The target is NAD(P)(+)--arginine ADP-ribosyltransferase from Rotaria.

Target sequence: MTKAVWHWNSNLNPWCPKQEPQWTKYSDIENEIIEKAYQNHQNYVELDLYWIDLEHKVQKKKSNYNKQRPIKRILIENENNLREERFFIPPKLSKTFSSYSIHHSDFINEWIKRNFHIIHDIKKIVQNAIDGIIHEGHLLEQDNEAKWLGNKLIQFENSTQEEINECCVHLYTRESFLYKLLNKTLREDDMSKVDTLGSFAYLLYESSSNLKKHLYQGVVYRGAKLESDMIDDYKKALNDGCRSWSGFTSTSRNRRKAEKFGNILFIIDILRSNTAIDVSSLSEYPSEQEVLIGAGWNFSINNIEFDHNGKQIIYIKQD

Starting minibinder sequence: GFEEIREEGLRIFARLTSPENKSRESYRKAKYIYDSFKELNQRLLDGDDLEIIRKDLEKVAKEVQ

Backbone model:
Amino acid sequence: MTKAVWHWNSNLNPWCPKQEPQWTKYSDIENEIIEKAYQNHQNYVELDLYWIDLEHKVQKKKSNYNKQRPIKRILIENENNLREERFFIPPKLSKTFSSYSIHHSDFINEWIKRNFHIIHDIKKIVQNAIDGIIHEGHLLEQDNEAKWLGNKLIQFENSTQEEINECCVHLYTRESFLYKLLNKTLREDDMSKVDTLGSFAYLLYESSSNLKKHLYQGVVYRGAKLESDMIDDYKKALNDGCRSWSGFTSTSRNRRKAEKFGNILFIIDILRSNTAIDVSSLSEYPSEQEVLIGAGWNFSINNIEFDHNGKQIIYIKQD
Amino acid sequence: GFEEIREEGLRIFARLTSPENKSRESYRKAKYIYDSFKELNQRLLDGDDLEIIRKDLEKVAKEVQ
């Protein structure tokens, strides 16, 4: 099957003739808004920072209507609709948790401490997650994305815990500000966002406990683009005890899809049943065969080598 | 009632996750007390006897000392 994917010209000068055009996808949420308007034969649609002129195929910046960029609609086979950016963001090693932590992040633990009195009240946690998403989206000038995310989550406030967790996983798989901000917050241990993003992070974190039918053990793969100093950090960690990734980590059961991206391939052996979930049936990108590894998991680096094409391969084994 | 049980759970969790007590063992115990307390909360919502729940919390608290 195919999916319509809208793009905008991201060249520094989008109108320069004979320059190789660079096309950037809209977010998953922006794409849904644009495609719905297109299917309804509308001439214009409003995004957060732009008007989309579907008649003339341009985006117009709201702050300056003279700043316009071409857009285009591409039909992509679902097998080819991959989230390259999600796999290029380098996972930074966390040194401090290798000796002291199993399956916990300090950010989530802080949320638990602040919200211990409501951990039985899933409806309140969902409401707080919605409020936090709206708050953070507003700060990023992405009110329409935040509203869309909140509207999806509110539909489940009276649902089972499993259904709520499934929704949170699905929302996490969308290409939007949410997964980017969440993982940045977790990587940086930004405690200033505990009261806003903490509830969503908690609901997502609980997925490996509540989505038993999705539990995954086995080998998974992740491409990444690492700078030389980050590669050195991994080399220093080789056979040198435990390390951690503080954020949530997207991986794939499909080596060929994972190894297409970046200069590094992680080969990851998940040994415990409570660490990762197969989210392919919940994901907007089922062809990626995604396995989501929970925040703050611990591992060791057992081998680093090059394949026959010169691509660096890093072997990780769960601790 | 149950608020006193909840406060005891929080006090233990906060101690185990404090910066001065960070260790693999303290975080393992923190997860255990959290998982146990979440289960005890669910049993209370399901109508289980508060006295039995309090006794079970005391057992869990002793196991993480």

Every structure and outcome here is a computational prediction, unconfirmed by experiment.

## Trial 1: F37Y

Predicted affinity for F37Y in the binder: essentially unaltered. F37, on helix 2, rests against target F116 and I119. Tyrosine keeps only the F116 contact, and binder D35 now lies near the like-charged target E206. The retained aromatic ring may be enough to hold this spot. The starting design remains the incumbent, the best design so far.

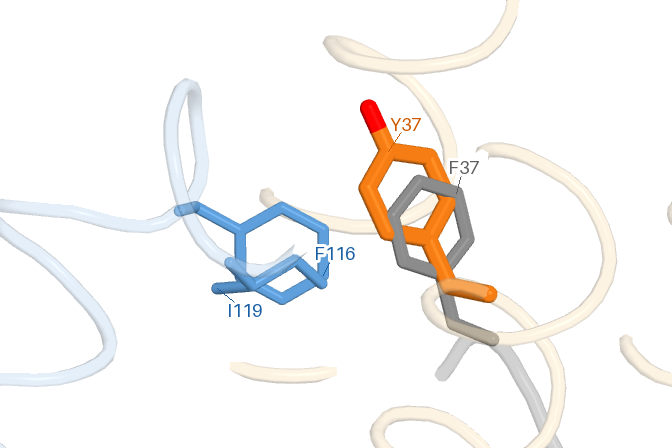
F37Y beside target F116 and I119, with the old side chain in gray, the new one in orange and target residues in blue. Here and below, any dashes link polar atoms that lie close in one sampled model; the text goes by what most predictions agree on, which may be fewer bonds.

## Trial 2: K31S

Relative to the incumbent, K31S weakens the predicted association with the target. Binder K31, on helix 2, has no stable target contact, and the serine variant cannot be placed reliably, so the contacts do not explain the loss. Serine's lower helix propensity or the missing positive charge could contribute. K31 stays.

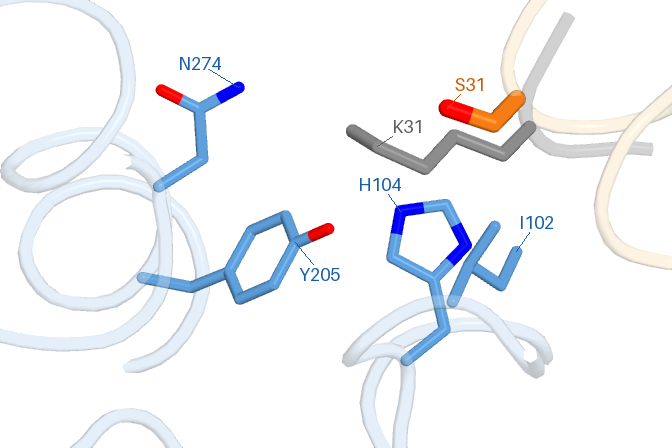
K31S with target I102, H104, Y205 and N274.

## Trial 3: R6E

Applied to the incumbent, R6E is predicted to strongly disfavor binding. Binder R6, on helix 1, lies against target F116 and H117, whereas the glutamate variant has no dependable bound arrangement. The change shortens the side chain and reverses its charge, and a carboxylate may be poorly suited to this target loop. R6 stays.

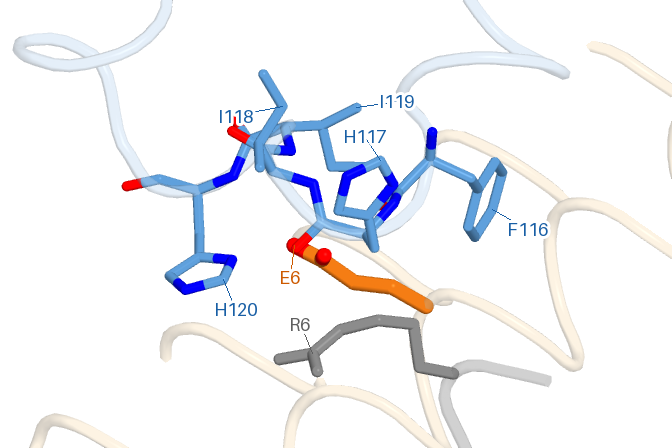
R6E laid onto the earlier design's pose, with target F116, H117 and H120.

## Trial 4: Y27Q

Predicted binding verdict for Y27Q: steady. On binder helix 2, Y27 contacts target F97 and H104 and hydrogen-bonds to D106. Glutamine keeps the first two contacts and adds target I102, but gives up the hydrogen bond. Binder F37 also loses touch with target I119. The ring at position 27 appears dispensable, but the change brings no gain and is set aside.

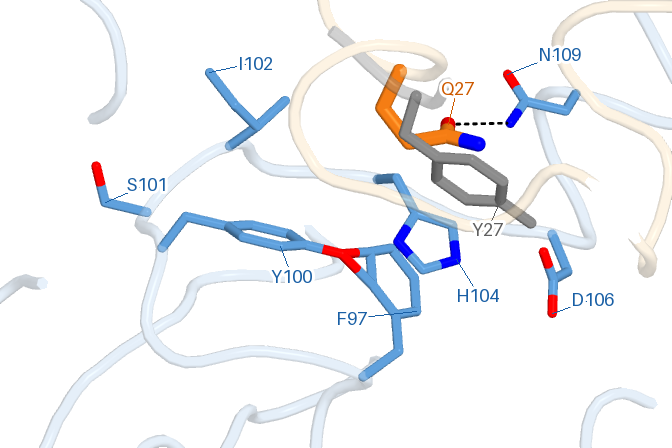
Y27Q among target F97, I102, H104 and D106.

## Trial 5: K22H

Following K22H, the modelled complex shows impaired binding. K22, in the loop between the binder's helices, forms a salt bridge with target D106. With histidine, the binder's placement is uncertain. Histidine is shorter and mostly uncharged at neutral pH, so it probably cannot sustain that pairing. The incumbent keeps K22.

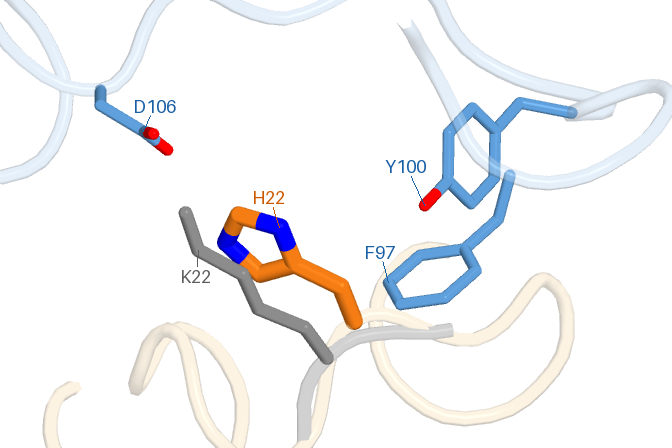
K22H with target F97, Y100 and D106.

## Trial 6: N41A

Predicted binding places N41A above the incumbent. N41, on binder helix 2, sits against target H120, which alanine only grazes. Elsewhere, binder R24 gains a contact with target S99. Alanine may help by favoring the helix and sparing a polar amide the cost of shedding water. The N41A design becomes the incumbent.

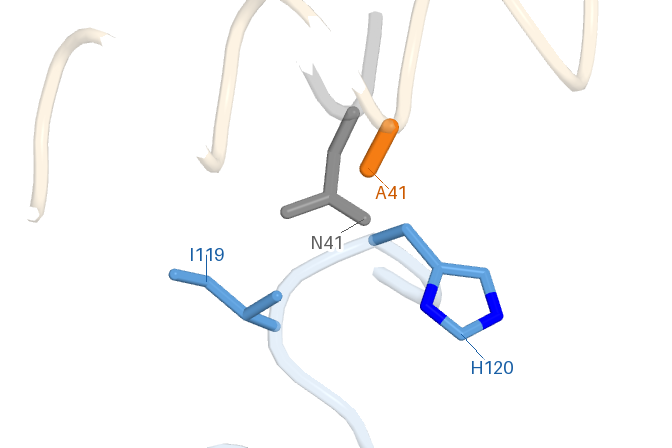
N41A beside target I119 and H120.

## Trial 7: F37Y with A41

Expected affinity for F37Y on the new incumbent: about the same. This time tyrosine preserves both of phenylalanine's contacts, with target F116 and I119. The two tyrosine trials suggest that the ring does the packing and the hydroxyl adds little. Binder F37 stays.

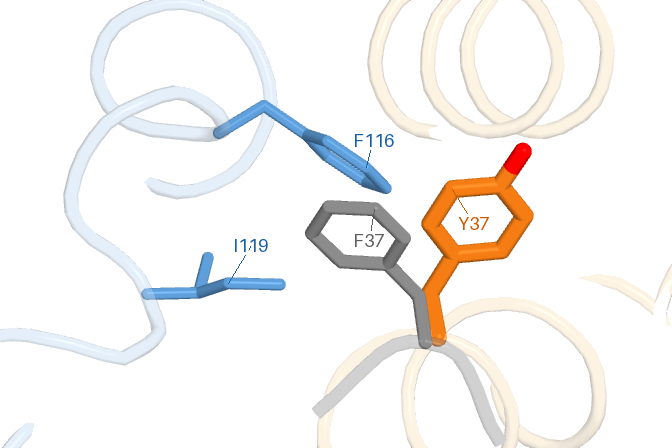
F37Y with target F116 and I119.

## Trial 8: L45T

Relative to the incumbent, L45T leaves the computed association much as it is. Binder L45, farther along helix 2, leans on target H120, while the shorter threonine scarcely reaches it. This contact seems to contribute little. The change is not carried forward.

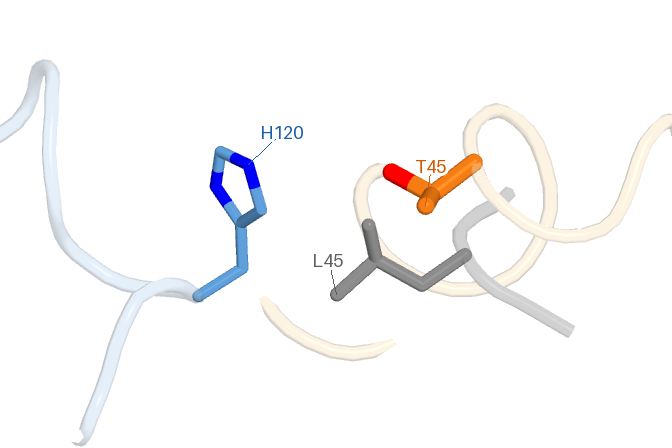
L45T beside target H120.

## Trial 9: S23V

Applied to the incumbent, S23V heavily disfavors predicted binding. S23, in the binder's loop, only brushes target S99 and Y100, yet the valine variant has no reliable docked position. Such light contacts do not explain so large a loss. The branched, nonpolar valine may crowd the site or distort the loop that presents binder K22. S23 stays.

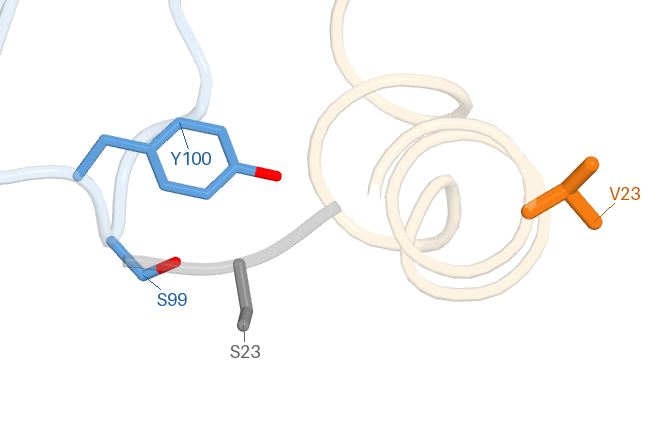
S23V laid onto the earlier design's pose, with target S99 and Y100.

## Trial 10: F13M

Computed binding verdict for F13M: much worse. F13, on binder helix 1, nestles among target N109, I112, K113 and F116. With methionine, the complex is poorly defined. Although also hydrophobic, its flexible chain probably cannot replace a broad, rigid ring across these residues. The incumbent keeps F13.

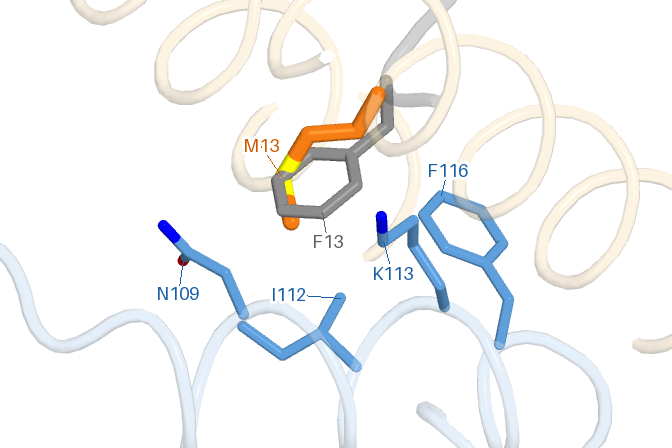
F13M laid onto the earlier design's pose, with target N109, I112, K113 and F116.

## Trial 11: G9W

Following G9W, the complex shows weaker predicted binding. G9, on binder helix 1, makes only a glancing contact with target F116, and the tryptophan variant cannot be positioned with confidence. Binder L10, F13 and F37 already gather around that target ring, so a bulky indole may find too little room. G9 stays.

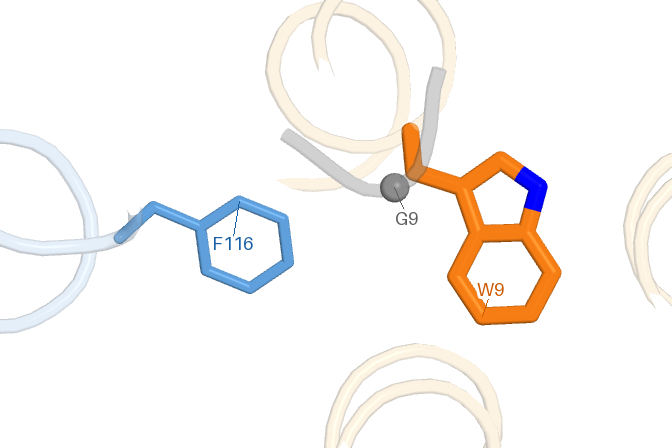
G9W beside target F116.

## Trial 12: Y34L

Predicted binding puts Y34L far above the incumbent. Y34, on binder helix 2, contacts target I112, I119 and Y202, with a hydrogen bond to Y202. Leucine keeps only the isoleucine contacts. The hydrogen bond from binder Y27 to target D106 also disappears, as does the contact between binder L45 and target H120.

These losses do not account for the gain. One inference is that a compact aliphatic side chain fits the isoleucines better than a long phenol does. The design carrying N41A and Y34L becomes the incumbent.

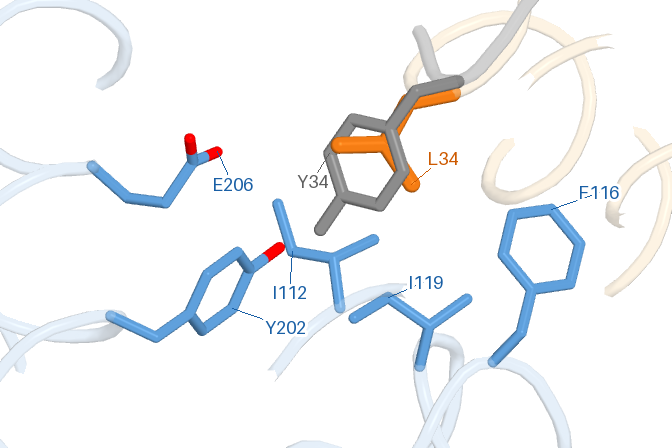
Y34L among target I112, F116, I119 and Y202.

## Trial 13: K22R

Modelled affinity for K22R: essentially unaltered. Arginine in the binder's loop preserves lysine's salt bridge with target D106 and adds a contact with target F97. Taken with K22H, this suggests that a positive charge with enough reach is what matters. K22 stays.

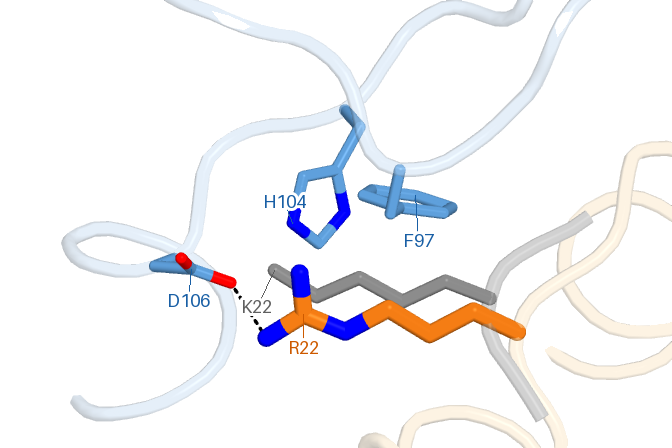
K22R with target F97, H104 and D106.

## Trial 14: R6Q

Relative to the incumbent, R6Q strengthens the predicted association. In the incumbent, binder R6 lies against target H117 and hydrogen-bonds to its backbone. Glutamine keeps the hydrogen bond without the packing, perhaps at a lower cost in ordering a long, charged side chain. Its amide can donate a hydrogen bond, which glutamate's carboxylate cannot, and that may explain the contrast with R6E. R6Q is carried forward.

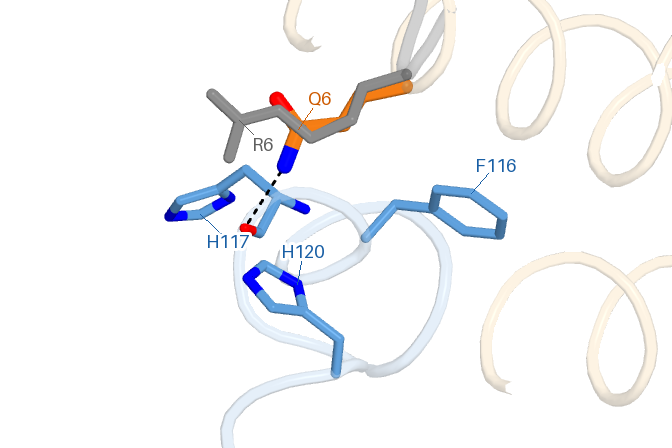
R6Q with target F116, H117 and H120.

## Overall best design

The best design in the series carries R6Q, Y34L and N41A. Its predicted binding ranks far above that of the starting design, and its interface is modelled with confidence.

Final sequence: GFEEIQEEGLRIFARLTSPENKSRESYRKAKYILDSFKELAQRLLDGDDLEIIRKDLEKVAKEVQ

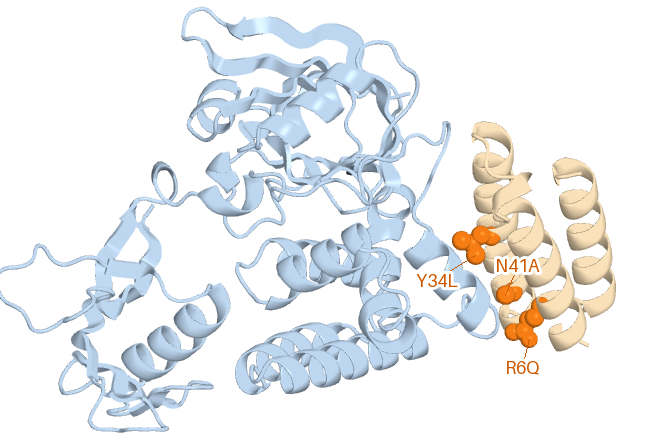
The final complex, with the target in pale blue, the binder in pale orange and the side chains changed by R6Q, Y34L and N41A as orange spheres.

## What the predictions favor

The predictions favor a binder that covers target I112, F116 and I119 with well-fitted nonpolar side chains. Binder L10, F13, L34 and F37 carry this core. Position 13 strongly prefers phenylalanine to methionine, position 34 strongly prefers leucine to tyrosine, and position 37 accepts phenylalanine or tyrosine.

Around the core, the favored binder has a neutral hydrogen-bond donor at position 6 for the backbone of target H117, lysine or arginine at 22 for target D106, and alanine at 41 beside target H120. In the final model, binder K31 and K38 form salt bridges with target E206, and binder R24 with target D319, though no trial isolates these pairings. Binder positions 27 and 45 tolerate the smaller polar residues tried.

The changes to avoid in the binder, on these predictions, are glutamate at 6, a bulky ring in place of G9, loss of the ring at 13, histidine at 22, valine at 23 and serine at 31. Positions with little or no target contact can still be sensitive to change.